Engineer: The target is a DUF2024 family protein from Pseudomonadaceae: MEVKIFDTHVRTRDGRYLHFDVLVTEELGARAGEFARRWLAGRGIDEADISQGHCSYCHSEIATAEVAEAIRLHGHYILPLEGC

The starting design is a 94-residue minibinder: VKKRDRYILSVRLAGNREPVARMDVSAEALDRLFELASEALGREGIFSFTFTLEELRLISRYVHETESDQEVRGIASFLLYQHVRYGSEGLSVQ

The predicted pose of the binder on its target:
Amino acid sequence: MEVKIFDTHVRTRDGRYLHFDVLVTEELGARAGEFARRWLAGRGIDEADISQGHCSYCHSEIATAEVAEAIRLHGHYILPLEGC
Amino acid sequence: VKKRDRYILSVRLAGNREPVARMDVSAEALDRLFELASEALGREGIFSFTFTLEELRLISRYVHETESDQEVRGIASFLLYQHVRYGSEGLSVQ
């Protein structure tokens, strides 16, 4: 299973910085931003709280078993990198 | 630098012959990344990828804040991603 990694950077209005990746299949690549916003909302960060947000394609790779399972269950996988 | 236009960054775990990840990059983007890494860390003469996880976090944030070129940003994010995904111990980049 090939996955696309979307690099996501978020700065909140109160000055927090979050860096995380959204992993999806090519089929759902257009929805990467939606998955990012959904993940942030689950952490109590709504669009009103965001001063700057950026989500762009970084690279592709073959999914590990953990990533492939999450994609089968939820359509995406989130890898926190910093501030999360 | 002037010898090639493109490089392939290969990420290997210790004891593995095959890389776990590869990324095709331009020589220009790679040079720019090293320049920005020097600025982010306050360290001169960076010529290798021997960064700690914390150093990569600083580099990635700095590159995102100061550079608009997506290839340069992509290199920083790729390196950080690999260190988070596979851990820093025994990981090498060429």

How does it sit?

Analyst: Binder helix 3 lies across the target's strands, with Y81 against target I5, D21, L23, H59, E61 and L79. Helix 2 reaches target H9, R11, Y17, H54, L81 and E82. All structures and outcomes here are model predictions, untested by experiment.

Engineer: The starting design is our baseline. Binder R61, in helix 2, rests against target Y17, near the like-charged target R11. Does binding survive R61→E intact?

Analyst: No, it is predicted to weaken. The glutamate keeps the Y17 contact and forms a salt bridge with target R11, but sits near target E82, possibly trading one repulsion for another.

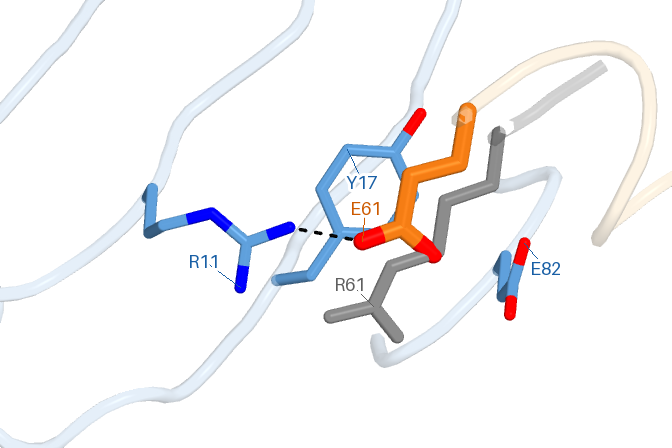
Binder R61→E with target R11, Y17 and E82, showing the old side chain gray, the new one orange and target residues blue. Here and below, any dashes link polar atoms that lie close in one sampled model; only those that persist from model to model count as bonds in the text.

Engineer: Binder H64, in helix 2, touches target H9 and H54, while F78, in helix 3, touches target H59. Does H64→L with F78→H gain or lose affinity?

Analyst: It loses a great deal of predicted affinity. The variant has no reliable placement on the target, so its contacts cannot be read, and neither edit can be singled out.

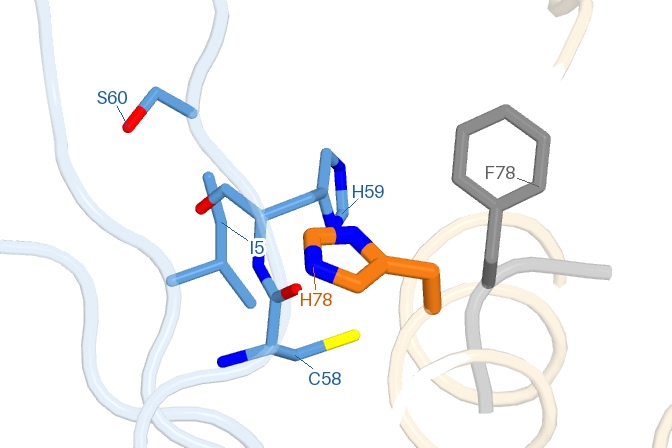
Binder F78→H, overlaid on the baseline pose, with target I5, C58, H59 and S60.

Engineer: In helix 2, binder R57 hydrogen-bonds to the backbone of target L81 and leans on target E82. Up, down or flat for R57→H?

Analyst: Down, in the prediction. Histidine touches and hydrogen-bonds to target E82, but gives up the backbone bond, which may be the more useful one.

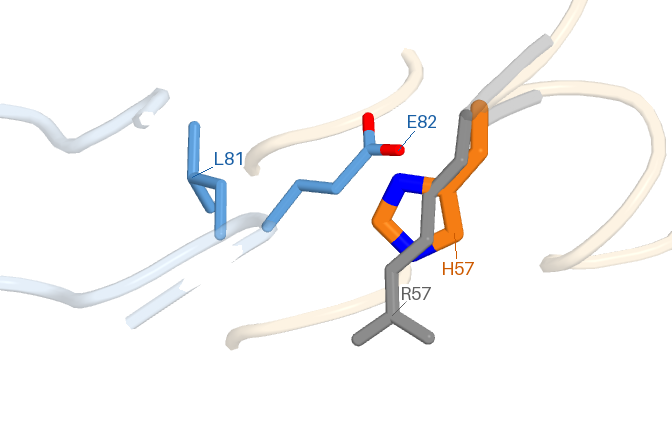
Binder R57→H with target L81 and E82.

Engineer: Binder T50 is in a loop and makes no lasting target contact. Does T50→E reduce affinity?

Analyst: No, computed affinity stays about as it is. The glutamate finds no partner either, and the baseline stands.

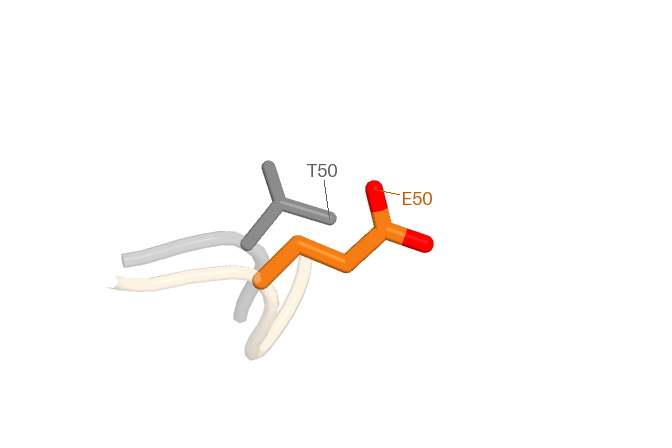
Binder T50→E, with no target residue near enough to draw.

Engineer: Now T50→E comes with E89→S, at another binder loop position without a stable target contact. Is that a gain or a loss?

Analyst: Seemingly a gain in predicted binding, and both edits enter the baseline. Neither new residue engages the target, but binder A21 now touches target E61, binder Y86 hydrogen-bonds to it, and binder R85 meets target L79. Since T50→E alone changes little, E89→S or the combination presumably acts indirectly.

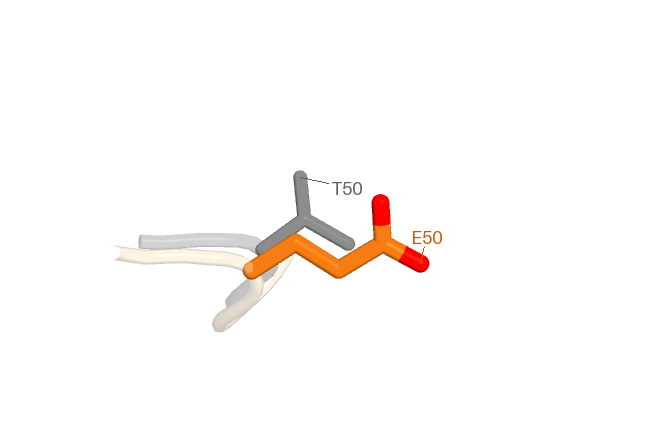
Binder T50→E in the paired variant, with no target residue within drawing range.

Engineer: In helix 3, binder Q70 hydrogen-bonds to target S56, and binder R73 grazes target H54. Does binding survive Q70→L with R73→L?

Analyst: No, modelled binding weakens sharply. Neither leucine holds on to the target, and the binder shifts, separating its A21, R57 and H64 from target E61, E82 and H54, respectively. This patch may suit polar side chains better, though the two edits cannot be disentangled.

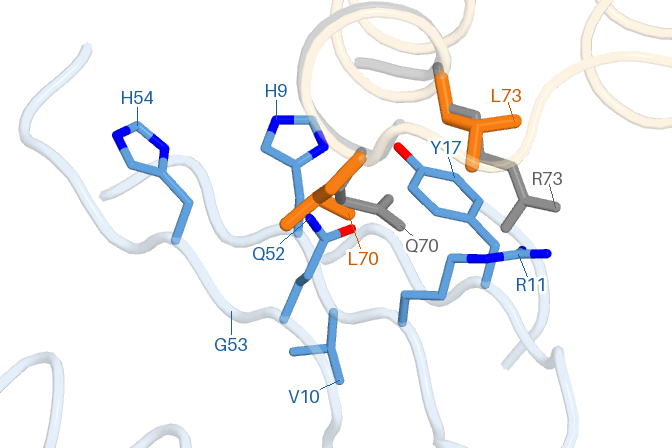
Binder Q70→L and R73→L, with the baseline overlaid on the variant's pose, near target H9, R11, Y17 and H54.

Engineer: Back to binder R57, on target L81 and E82, and binder F78, on target H59. Does R57→K with F78→H gain or lose affinity?

Analyst: It loses predicted affinity. The histidine keeps touching target H59 and adds a hydrogen bond. The lysine reaches target E82 but misses the L81 backbone, and binder Y81 leaves target L23. That missing backbone bond echoes R57→H, although either edit could contribute.

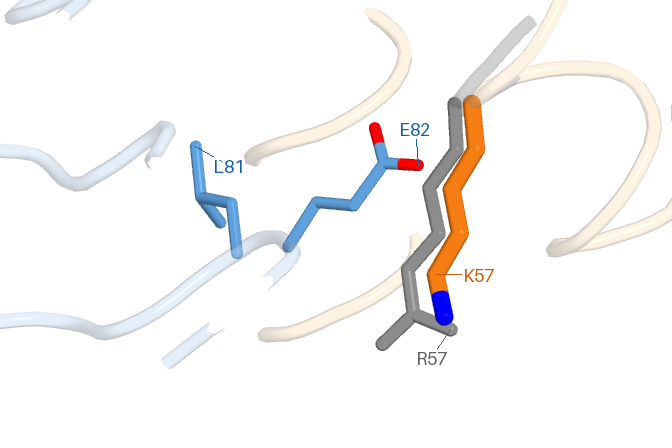
Binder R57→K with target L81 and E82.

Engineer: Up, down or flat for R57→Q, which puts a neutral binder side chain at that same backbone contact?

Analyst: Flat, as modelled, so the baseline keeps arginine. Glutamine preserves both the bond to the target L81 backbone and the contact with target E82. This suggests that the hydrogen bond matters more than the positive charge.

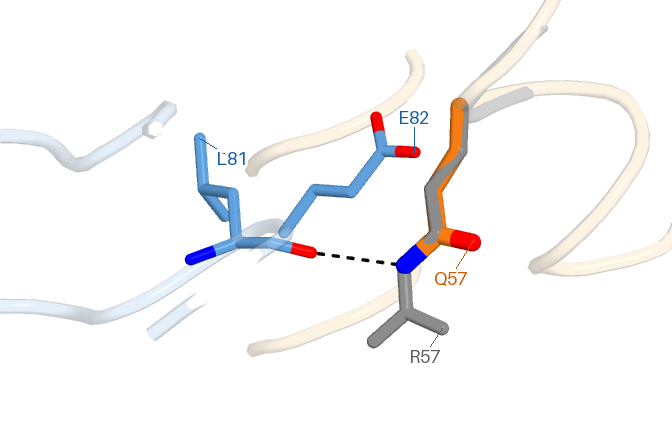
Binder R57→Q with target L81 and E82.

Engineer: Does Q70→H, replacing the binder's hydrogen-bond partner for target S56, reduce affinity?

Analyst: No, expected affinity is about the same, and the edit is not carried forward. Histidine makes no persistent target contact, so the S56 bond looks dispensable. Its loss alone probably does not explain the double-leucine result.

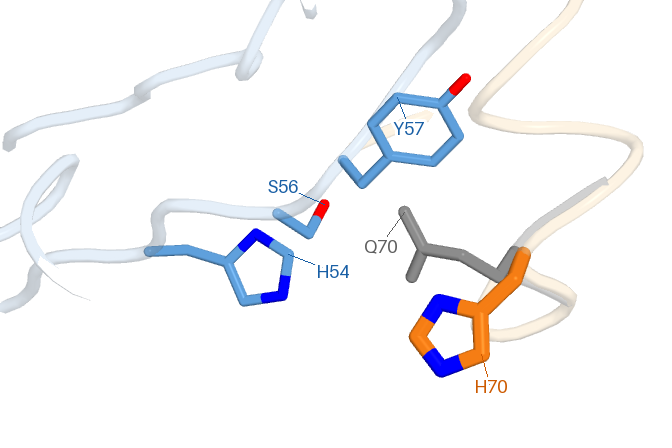
Binder Q70→H with target H54, S56 and Y57.

Engineer: In helix 3, binder S77 hydrogen-bonds to target D7 and touches target C58. Binder R85 hydrogen-bonds to target T64 and lies against target L79. Is S77→K with R85→K a gain or a loss?

Analyst: A large predicted loss. Binder K77 forms salt bridges with target D7 and D21 and touches target L81, while binder K85 pairs with target E61. Yet the old hydrogen bonds go, and binder A21, M23 and Q70 lose target E61, C58 and S56, respectively. Lysine may be too bulky for the serine's place, but this trial does not isolate it.

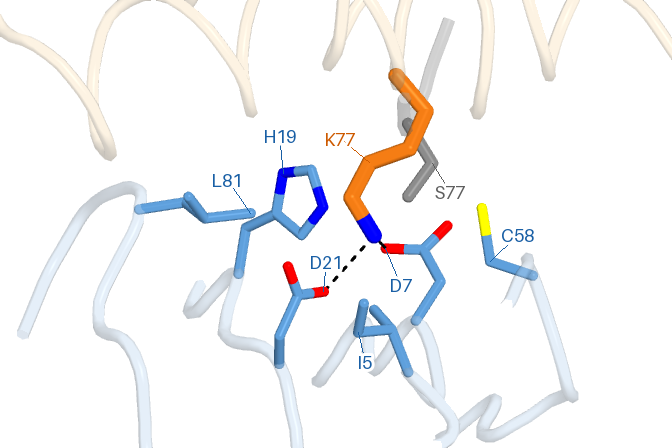
Binder S77→K with target I5, D7, H19, D21, C58 and L81.

Engineer: Binder L80, in helix 3, nestles against target L81, whose backbone binder R57 holds. Does binding survive R57→K with L80→T?

Analyst: No, it is predicted to weaken greatly. Threonine still touches target L81, lysine again lacks the backbone bond, and binder A21 leaves target E61. A smaller, more polar side chain may cover the target leucine poorly, adding to any cost of the lysine.

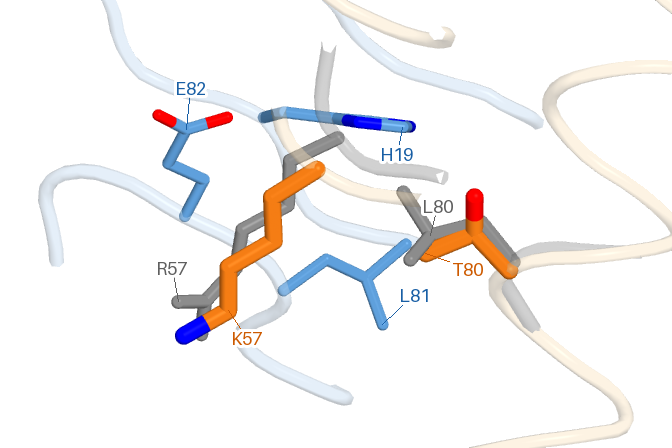
Binder R57→K and L80→T with target H19, L81 and E82.

Engineer: One helical turn along, binder V84 sits against target L79 and L81. Does V84→I gain or lose affinity?

Analyst: It loses affinity in the model. Isoleucine touches the same leucines, while binder M23 parts from target C58. The local contacts do not explain the loss, though the extra methyl group may disturb a close fit.

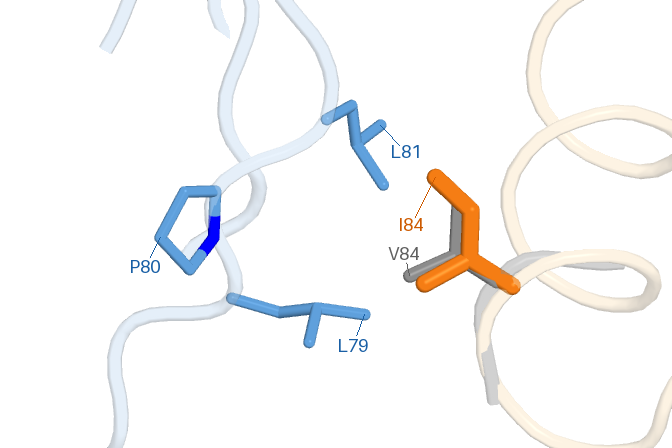
Binder V84→I with target L79, P80 and L81.

Engineer: Binder R61 lies by target Y17 and R11, and binder L80 by target L81. Up, down or flat for R61→K with L80→Q?

Analyst: Far down, by prediction. Lysine keeps the arginine's neighbors, while glutamine swaps the leucine contact for a hydrogen bond to target H19. Binder R85 gains a salt bridge with target E61, but binder A21, M23 and Y81 lose target E61, C58 and D21, respectively. Lost hydrophobic packing at position 80 is a plausible cause, though the edits come together.

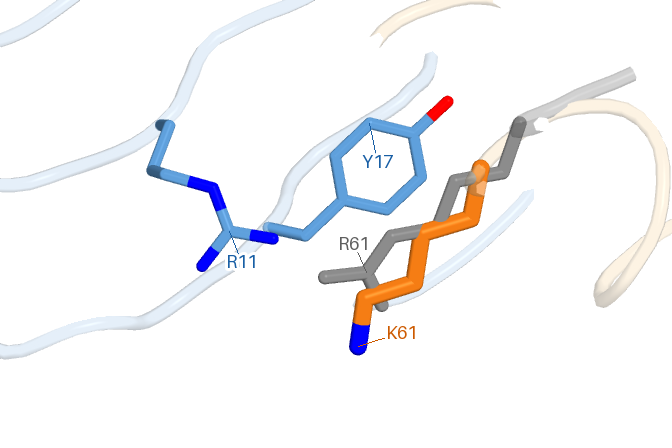
Binder R61→K with target R11 and Y17.

Engineer: Binder H64 touches target H9 and H54, and binder Q82, in helix 3, hydrogen-bonds to target H59 and E61. Does H64→S with Q82→F reduce affinity?

Analyst: Yes, it reduces computed affinity. Serine reaches only target H9, and phenylalanine rests on target H59 without the hydrogen bonds. Binder A21 loses target E61, and binder Y81 loses target D21 and L23. Removing one ring or adding the other could be responsible.

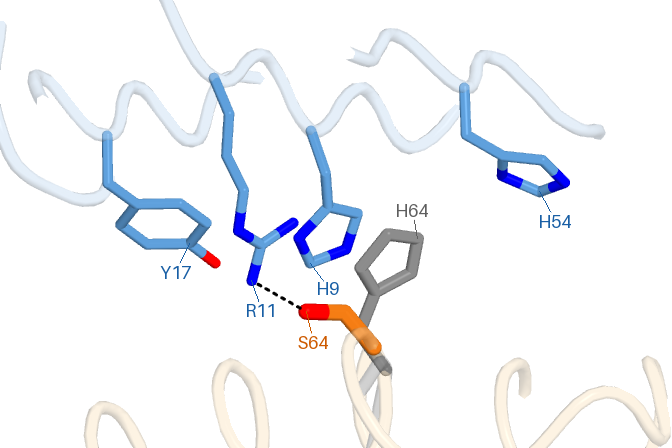
Binder H64→S with target H9, R11, Y17 and H54.

Engineer: Is Q82→S alone, replacing that same binder partner of target H59 and E61, a gain or a loss?

Analyst: Seemingly a gain in modelled binding, and it joins the baseline. Serine has no consistent target contact, so the contacts do not explain the improvement. Perhaps a small residue lets its neighbors settle better than glutamine or phenylalanine does.

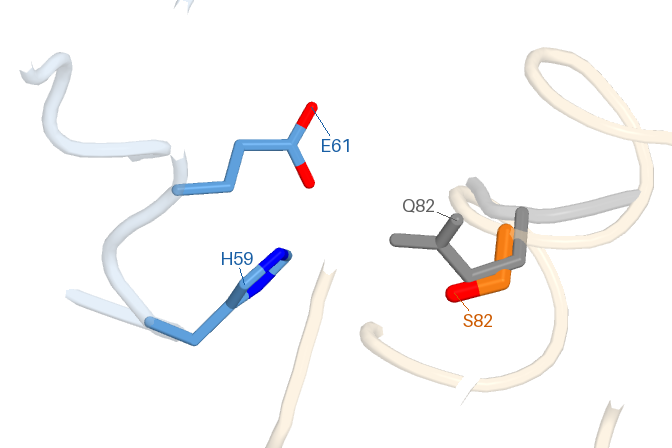
Binder Q82→S with target H59 and E61.

Engineer: Binder P19 lies in a loop with no regular target contact. Does binding survive P19→A?

Analyst: Yes, it is predicted to stay essentially intact. Alanine does not engage the target either, and the baseline keeps proline.

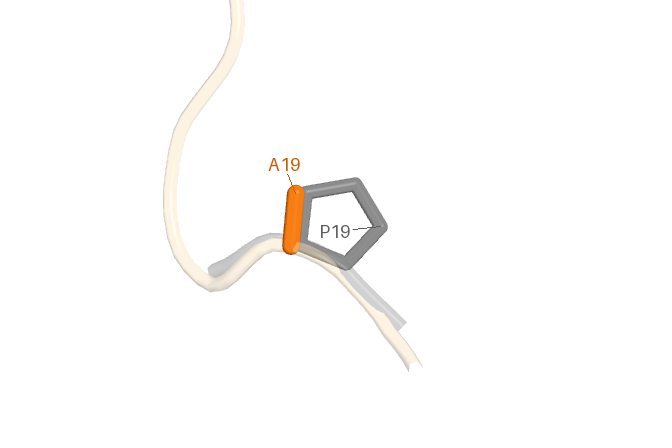
Binder P19→A, with no target residue close enough to show.

Engineer: Binder A21, in strand 2, touches target E61. Does A21→N gain or lose affinity?

Analyst: It loses predicted affinity. Asparagine hydrogen-bonds to target H59 instead, and binder M23 comes away from target C58. The larger polar group may keep this strand from lying close.

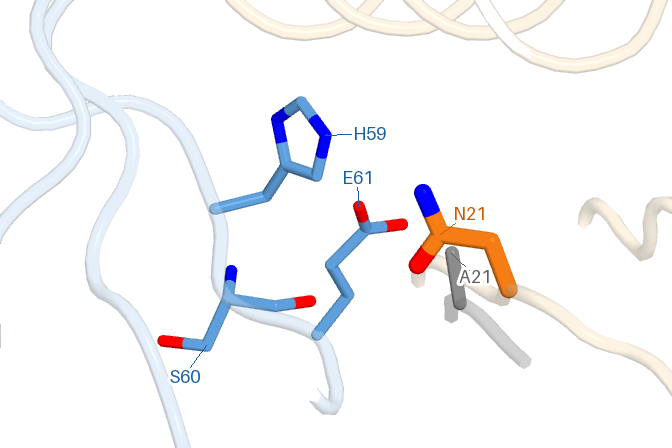
Binder A21→N with target H59, S60 and E61.

Engineer: Up, down or flat for L80→V alone, at the binder's contact with target L81?

Analyst: Steeply down, as computed. Valine touches target H19 and L81, binder R61 gains a salt bridge with target E82, and binder H64 gains hydrogen bonds to target H9 and H54. However, binder M23 and S77 lose target C58, and binder Y81 loses target L23. Leucine's length and shape seem to seat the helix, which also fits the threonine and glutamine variants.

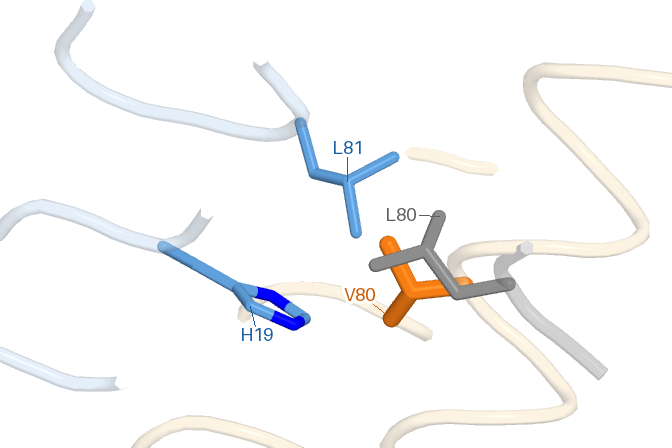
Binder L80→V with target H19 and L81.

Engineer: Which design is best overall?

Analyst: The one carrying T50→E, Q82→S and E89→S: VKKRDRYILSVRLAGNREPVARMDVSAEALDRLFELASEALGREGIFSFEFTLEELRLISRYVHETESDQEVRGIASFLLYSHVRYGSSGLSVQ

Its predicted binding is far better than the starting design's, and its interface is modelled with confidence, although none of the edited residues steadily contacts the target.

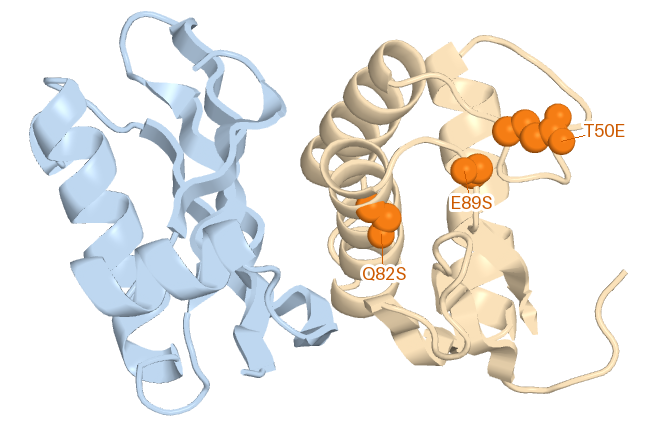
The final complex, with the target pale blue, the binder pale orange and binder E50, S82 and S89 as orange spheres.

Engineer: What does this target want from a binder?

Analyst: The predictions favor a closely fitted hydrophobic face on helix 3, with binder L80 on target L81 and binder V84 on target L79 and L81. Binder Y81, never varied, spreads across the strands. At binder position 57, they favor arginine or glutamine, which reach the target L81 backbone. Near target H59 and E61, they favor small binder residues, alanine at 21 and serine at 82.

Binder H64, S77, F78 and R85 are worth retaining for their contacts with target H9, D7, H59 and T64, respectively, though that evidence comes only from paired edits. The predictions argue against shorter or polar residues at binder position 80, extra bulk at 21 or 84, glutamate at 61, and leucines at both 70 and 73. Added salt bridges and hydrogen bonds do not appear to repay disturbed packing.